A two-helix minibinder for a Desulfurococcus CBS-domain protein

The surface this binder covered was a stretch of hydrophobic helix faces, bordered by arginines and by a loop near the start of the target chain. It belongs to a putative signal transduction protein with CBS domains from Desulfurococcus. Everything said here about structures and binding comes from computed predictions, not from measurements.

Target sequence: MSLFRRKRSLPLRISDIMSTPPITIKETEPVEKAAKLMFENNTSSVIVVNNDGVLTGIVTAKDVVAAVALGRIGQGIPVGRFMKENPLTISPDASITDALEKMREFNVRHLPVVDKDNRPIGMVSVRDIMDVLLTLLRIIE

Starting binder, 67 residues: DDDDDDDEDEEKFFLKRLKKKLKILKKKYEKAARSGSMSEKEEAELFAEEIDIIIQIISLLISFFNN

Predicted complex (target, then binder):
């Protein structure tokens, strides 16, 4: 037993690195409000929920840019028309590697973090993960 | 109990190489964002490369902190 190196996992779960509180919007609210939320909260993604607060989608700054390009801004069009429906999610207890594998497999840069009832509790991004890892790398230099 | 300098030096060399790859990748993203000229295929390829590098960094960090 003492001949083996002591194994310490990286002591970070998604809950340790996720952005909190989650920035949410209802499906029926205008896409312009999603853009405003992104600006006000310095975020590039917003979680879309139903009236019960259960996750139904995700909208990103790229989706807002697409809406602008299509001439669909300023008309009160619901964010539900621009969102990616039923996005992949992740548990707050998941490992960073689990999140990265989902992100790569499904080519998504953001994962809503949800509880067991599919209610948003945070958001994690590749940038959040990279920022933490780069900080840790500086410590070992 | 992790005073094995040979293993640490090799890990530091591999880490330095990964950091260099990250810097090159970051420059590719910054150039593309400035010019606006990145196809969906190029974006996906850079993203997969980014994820692979991140996973390798995680493996090194786990080895370093568990030693």
């Amino acid at each position: 037993m003492s001949l083996f190196r002591r194994k310490r996992s990286l002591p970070l779960r998604i809950s340790d690195i996720m952005s909190t509180p989650p920035i949410t919007i209802k499906e029926t609210e205008p896409v312009e409000k999603a853009a405003k939320l992104m600006f006000e909260n310095n975020t590039s993604s917003v979680i879309v929920v139903n009236n019960d607060g259960v996750l139904t989608g995700i909208v990103t700054a790229k989706d807002v840019v697409a809406a602008v390009a299509l001439g669909r801004i300023g008309q009160g069009i619901p964010v539900g028309r621009f969102m990616k429906e039923n996005p992949l999610t992740i548990s707050p207890d998941a490992s960073i590697t689990d999140a990265l594998e989902k992100m790569r497999e499904f080519n998504v840069r953001h994962l809503p973090v949800v509880d067991k009832d599919n209610r948003p509790i945070g958001m994690v991004s590749v940038r959040d993960i990279m920022d933490v890892l780069l900080t840790l790398l500086r410590i070992i230099e | 109990d992790d005073d094995d300098d040979d293993d640490e030096d090799e890990e530091k060399f591999f880490l330095k190489r990964l950091k260099k790859k990250l810097k090159i990748l970051k420059k590719k993203y910054e150039k593309a964002a400035r010019s606006g000229s990145m196809s969906e295929k190029e974006e996906a390829e850079l993203f997969a490369e980014e994820i692979d590098i991140i996973i390798q960094i995680i493996s090194l960090l786990i080895s370093f902190f568990n030693n």

The binder's second helix made most of the contacts, running from target N107 and R109 past L100 and L133 to L10 and I140. Its first helix added contacts with target R109, M130, L137 and E141. Each candidate carried one or more binder substitutions and was compared with the working design, the best one up to that point.

1. The first candidate combined E43L and I51A. Binder E43 had only grazed target R109, while I51 had rested against target L100 and R104. The pair was predicted to impair binding, and the starting design stayed. No reliable pose emerged, so there were no new contacts to read. Alanine may have left too little side chain to cover L100, though the loss of an acid near R109 could also have mattered.

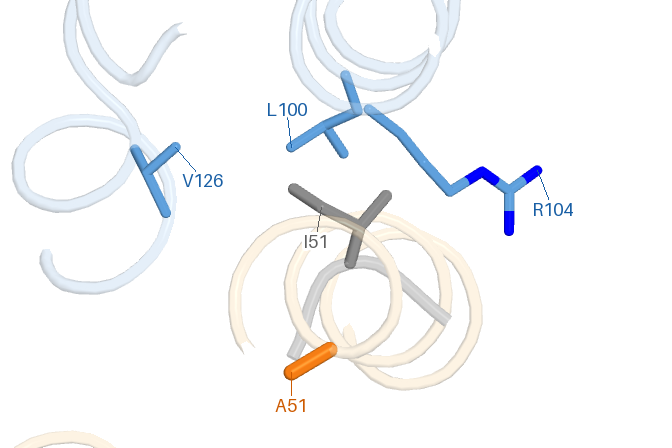
I51A laid onto the starting pose beside target L100, R104 and V126, with the old side chain gray, the new one orange and target residues blue. Each close-up shows one of several predicted models, with close polar atoms joined by dashes; the discussion ignores those that don't recur across predictions.

2. A44S came with L61M. Binder A44 had been in marginal contact with target N107, and L61 had lain against target L136 and L137. The changes were predicted to be harmless, but with no gain they were not kept. S44 formed a hydrogen bond to N107, while M61 held L137 and let go of L136, and binder K19 stopped packing against target E141. Small gains and losses may have cancelled.

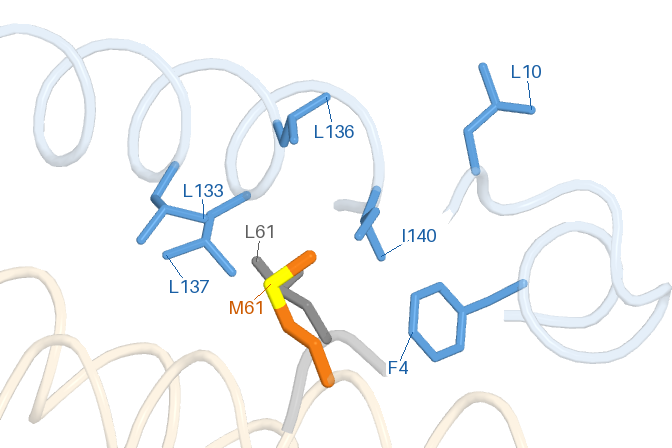
L61M among target L10, L133, L136, L137 and I140.

3. F47Y and F64S altered two aromatic residues of the second helix. F47 had nestled among target M103, N107, V108, R109 and V126, and F64 had covered target I140. The modelled interaction got weaker, and the candidate was dropped. Its placement on the target was uncertain. Tyrosine's hydroxyl may have been hard to accommodate, or serine may have left I140 uncovered.

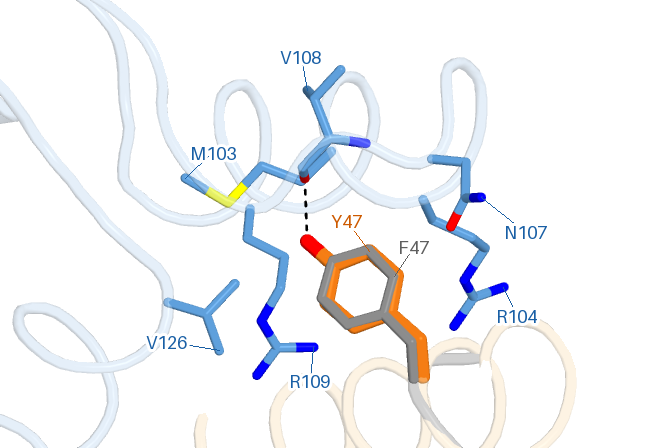
F47Y with target M103, N107, V108, R109 and V126.

4. I54M was tried alone, at a binder position that touched target L100, M130 and L133. It was predicted to improve binding and became the working design. Methionine kept those partners and also reached target V126 and I129, while binder K26 came to rest on target M130. A longer, unbranched, flexible side chain probably filled this hydrophobic hollow more completely than isoleucine had.

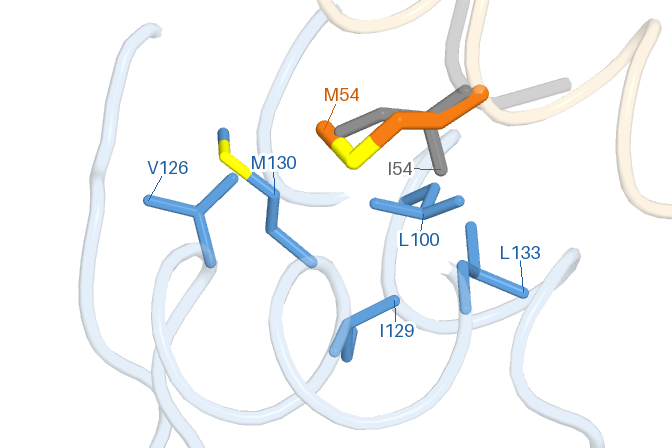
I54M amid target L100, V126, I129, M130 and L133.

5. Next came I51F and I57Y, replacing isoleucines that had contacted target L100 and R104, and target L137, respectively. Together they were predicted to diminish binding greatly, and neither was kept. The binder had no dependable pose. One or both rings may have been too bulky to let the helix lie close to the target.

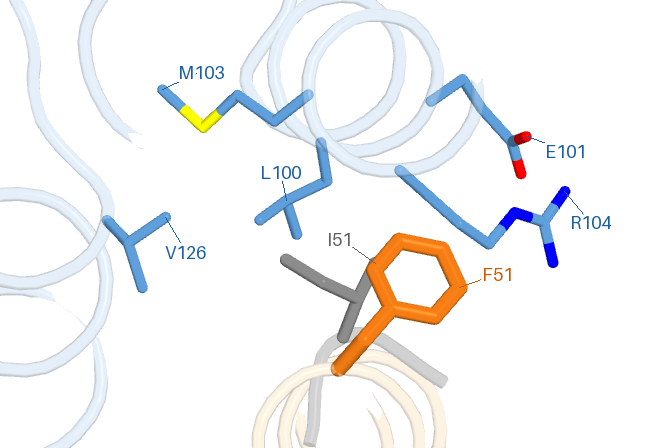
I51F near target L100, M103, R104 and V126.

6. K26R was paired with E50Q. Binder K26 had leaned on target M130, and E50 had made a salt bridge with target R109. This pair was predicted to be helpful, and both substitutions were carried forward. R26 still touched M130 but sat near the like charge of target R127, and Q50 traded the salt bridge for contact with M130. A neutral residue may have suited the edge of the hydrophobic patch, but the contacts did not readily explain the gain.

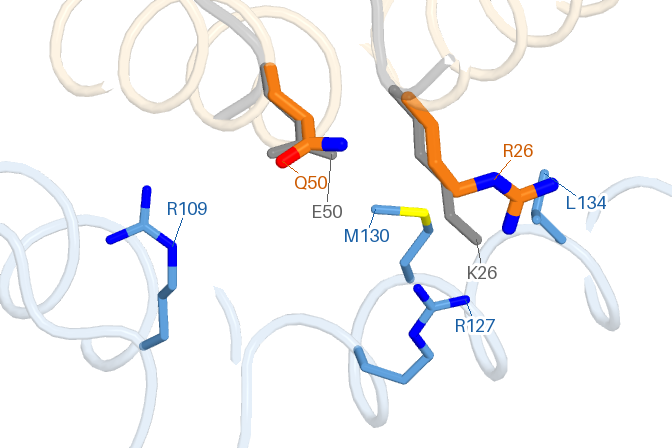
K26R and E50Q with target R109, R127, M130 and L134.

7. D52I and L61I put isoleucine in place of an aspartate that formed a salt bridge with target R104 and a leucine that touched target L136 and L137. The modelled interaction became much weaker, so the working design stood. No trustworthy pose was found. The lost charge pair could have contributed, as could isoleucine's branching next to the backbone, which gives it a different shape from leucine.

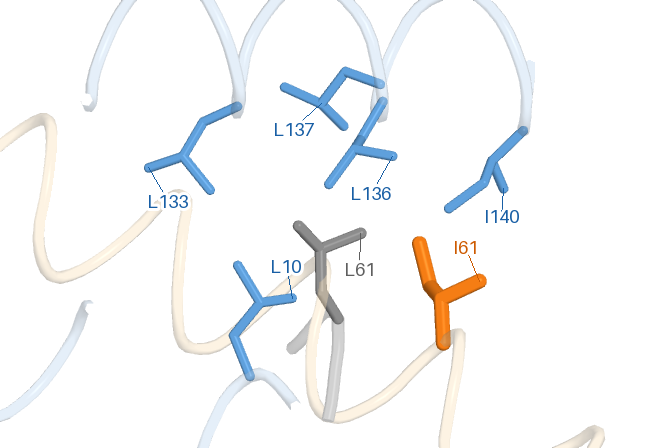
L61I beside target L10, L133, L136, L137 and I140.

8. K19F changed a first-helix lysine that lay along target L137 and paired with target E141. Predicted binding was essentially unchanged, and lysine was retained. The ring contacted target L133, L134 and L137, but the E141 salt bridge was gone. Binder E30 also lost its salt bridge to target R127, and binder I57 its contact with L137. The new hydrophobic contact apparently only made up for what was given away.

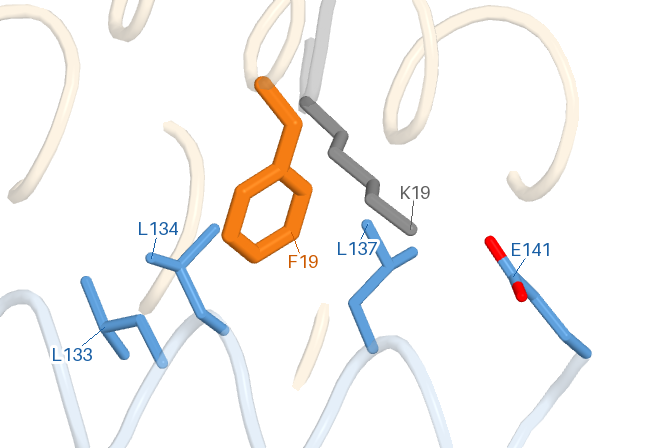
K19F with target L133, L134, L137 and E141.

9. I57V and L61Q changed binder residues that both touched target L137, with L61 also reaching L136. The combination was predicted to be very harmful and was discarded. V57 contacted L133 and L137, whereas Q61 kept only L136. Since valine still made hydrophobic contacts, the likelier culprit was a polar amide among the target's leucines, although neither substitution was tested alone.

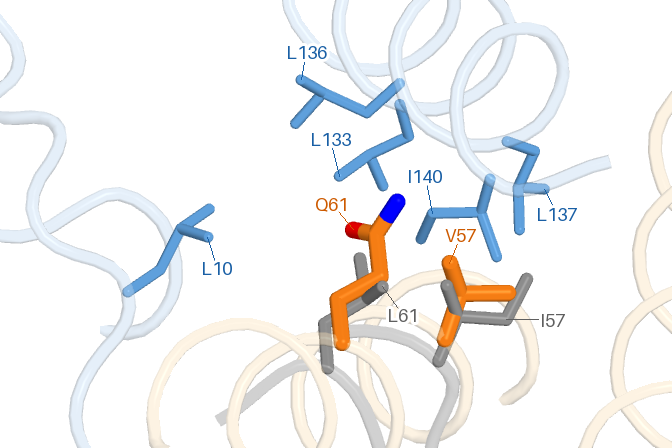
L61Q and I57V facing target L133, L136, L137 and I140.

10. N66Q lengthened a residue near the binder's end that had touched target R8 and hydrogen-bonded to its backbone. It was predicted to make no real difference and was not adopted. Glutamine merely brushed R8, and binder Q50 and I62 lost contact with target M130 and L10, respectively. The hydrogen bond at this outer edge seemed to contribute little.

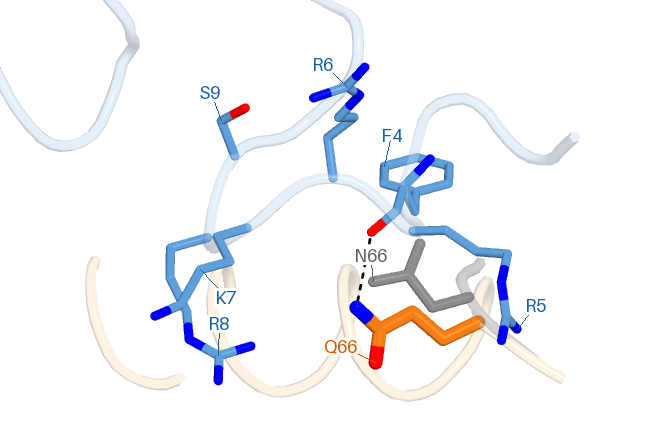
N66Q alongside target R6, K7, R8 and S9.

11. I51D was combined with M54F. Binder I51 had sat against target L100 and R104, and M54 in the hollow of target L100, V126, I129, M130 and L133. These substitutions were predicted to impair binding severely and were left behind. The prediction settled on no convincing pose. Aspartate would have put a charge against L100, and a rigid ring may not have fitted where methionine could bend.

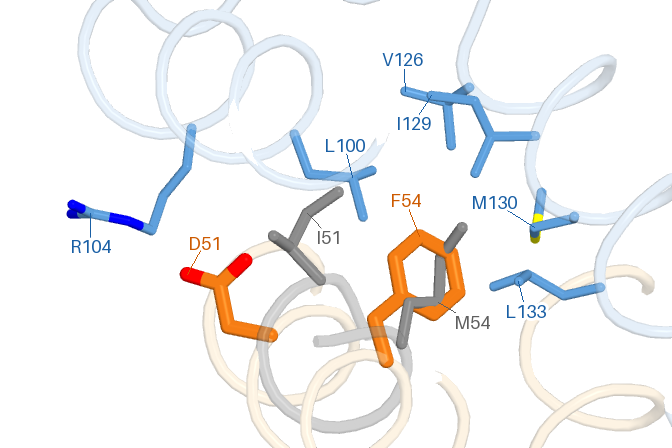
M54F and I51D with target L100, R104, V126, M130 and L133.

12. R26A, D52G and I57L were made together. Binder R26 had touched target M130 near R127, D52 had paired with target R104, and I57 had contacted target L137. The set was predicted to be harmless, though no better, and the working design remained. A26 had no lasting contact, G52 hardly reached R104, and L57 kept L137. Binder E43 gained a salt bridge to target R109, while binder E30, I58 and I62 lost contacts. The R104 salt bridge thus looked dispensable in this setting, which cast doubt on it as the cause in candidate 7.

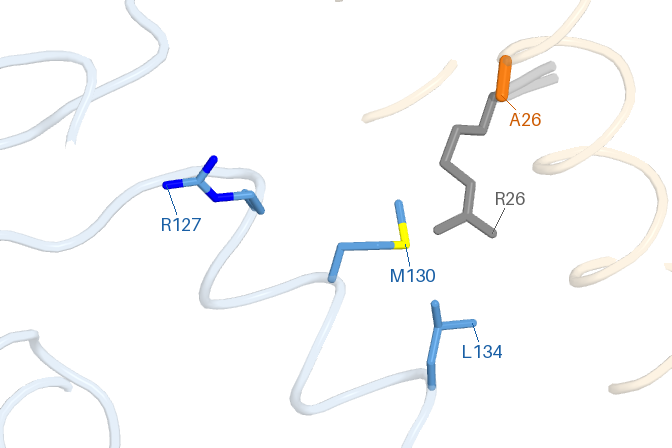
R26A near target R127, M130 and L134.

13. E10S and Y29E both fell in the first helix. Binder E10 had no regular target partner, and Y29 had hydrogen-bonded to target R109. The modelled interaction got stronger, and this became the working design. S10 stayed clear of the target, while E29 made a salt bridge with R109; binder N66 no longer lay against target R8. The new charge pair was the more plausible cause, although an indirect effect of E10S could not be excluded.

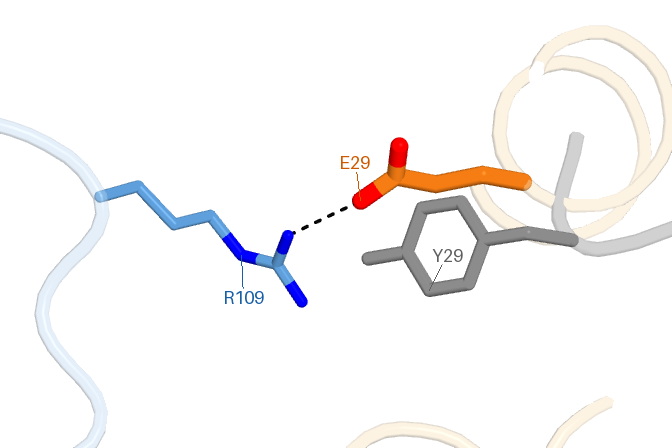
Y29E next to target R109.

14. Q50D, D52A and M54Y clustered in the second helix. Q50 had by then only skimmed target R109 and M130, D52 paired with target R104, and M54 filled the hydrophobic hollow. The trio was predicted to diminish binding sharply and was rejected. D50 made no steady contact, A52 scarcely met R104, and Y54 kept the hollow's other residues but missed I129. Despite some new contacts elsewhere, binder E29 lost its R109 salt bridge and binder K23 left target L134. As in candidate 11, a ring at position 54 may have fitted poorly.

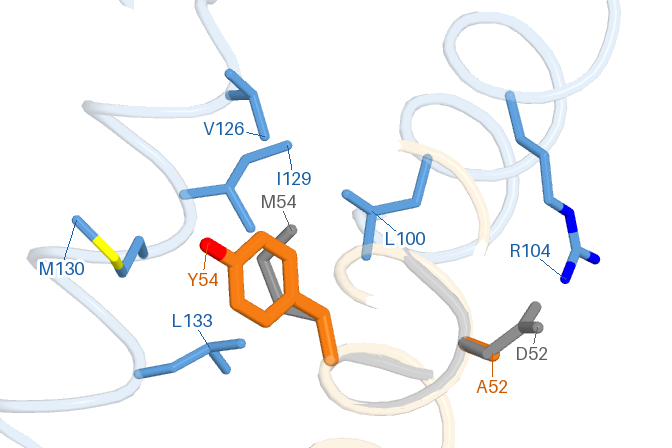
M54Y and D52A with target L100, R104, V126, I129 and M130.

15. M54I restored the original residue in the hollow, and F65W enlarged a binder ring that was then touching target I140. The pair was predicted to be harmful, so M54 and F65 stayed. I54 lost target V126 and I129, W65 moved to target K7 and P11, and binder L22 lost target L134. This mirrored candidate 4 and suggested that methionine's reach mattered, though tryptophan may have added to the cost.

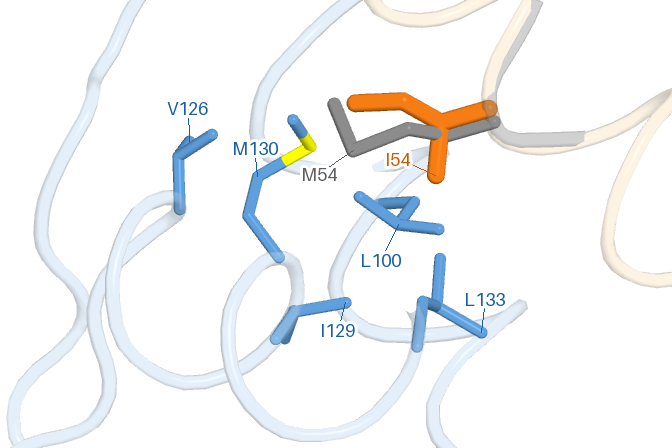
M54I among target L100, V126, I129, M130 and L133.

16. F47H alone replaced the ring that sat among target M103, N107, V108, R109 and V126. The modelled interaction was about as strong as before, and the working design was unchanged. Histidine hydrogen-bonded to the backbone of M103 and V108 and still touched N107 and R109. Binder I51 gained target M103, while M54 lost V126. Polar bonds seemed to replace hydrophobic contact at roughly equal value.

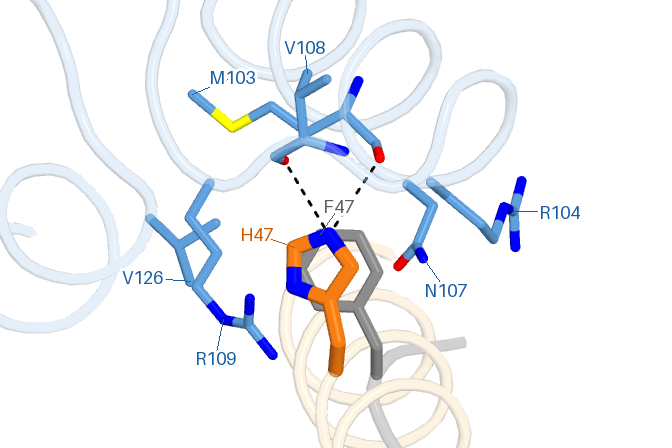
F47H with target M103, N107, V108, R109 and V126.

17. R26F, F47H and I58V were combined. Binder R26 had touched target M130 and paired with D131, close to the like-charged R127. F47 occupied its site by target M103 and R109, and I58 contacted target I96 and L133. The set was predicted to boost binding and was carried forward. F26 lay against R127 and M130, H47 hydrogen-bonded to R109 and the backbone of M103 and V108, and V58 touched target L10 and L133. Binder I51 gained target V126 and I57 gained L133, while L22 lost L134. Since F47H alone had been neutral, the gain probably involved R26F, I58V or the combination.

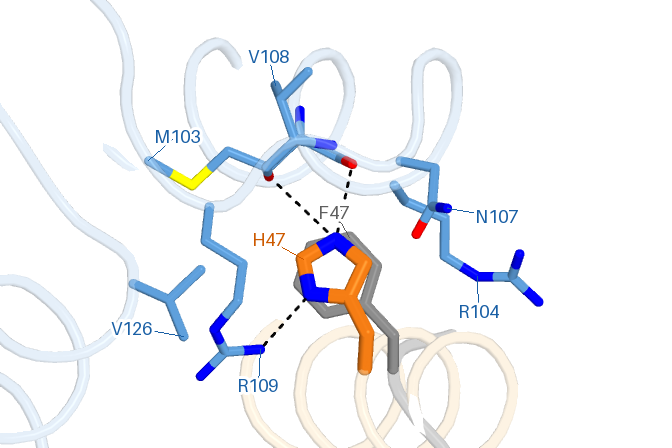
F47H beside target M103, R104, N107, V108 and R109.

Candidate 17 was the best design overall. It carried E10S, K26F, Y29E, F47H, E50Q, I54M and I58V relative to the start, and was predicted to bind far better, with a confidently modelled interface.

Final binder: DDDDDDDEDSEKFFLKRLKKKLKILFKKEEKAARSGSMSEKEEAELHAEQIDIMIQIVSLLISFFNN

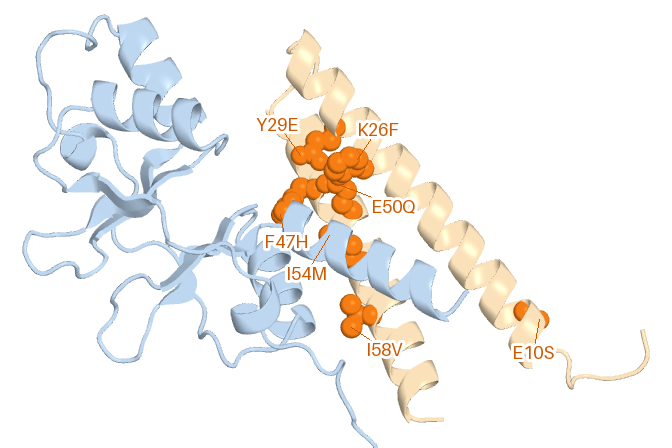
The final complex, with the target pale blue, the binder pale orange and side chains that differ from the start as orange spheres.

For this target, the predictions favored a hydrophobic stripe of well-fitted aliphatic side chains along the binder's second helix. The clearest preference was methionine at binder position 54, reaching target V126 and I129. Around it, the best design had isoleucine at 51, isoleucine at 57, valine at 58 and leucine at 61, covering target L100, L133, L136 and L137. Leucine at 57 and methionine at 61 appeared tolerable. Binder F64 and F65 covered target I140 and L10.

At the rim, the predictions favored designs with glutamate at binder 29 and glutamine at 50 facing target R109, and phenylalanine at 26 against target R127 and M130. Position 47 accepted phenylalanine or histidine, while 19 and 66 had some latitude. They argued against rings at 51, 54 or 57, alanine or aspartate at 51, and glutamine or isoleucine at 61, with the caution that each of these was tried only alongside other substitutions.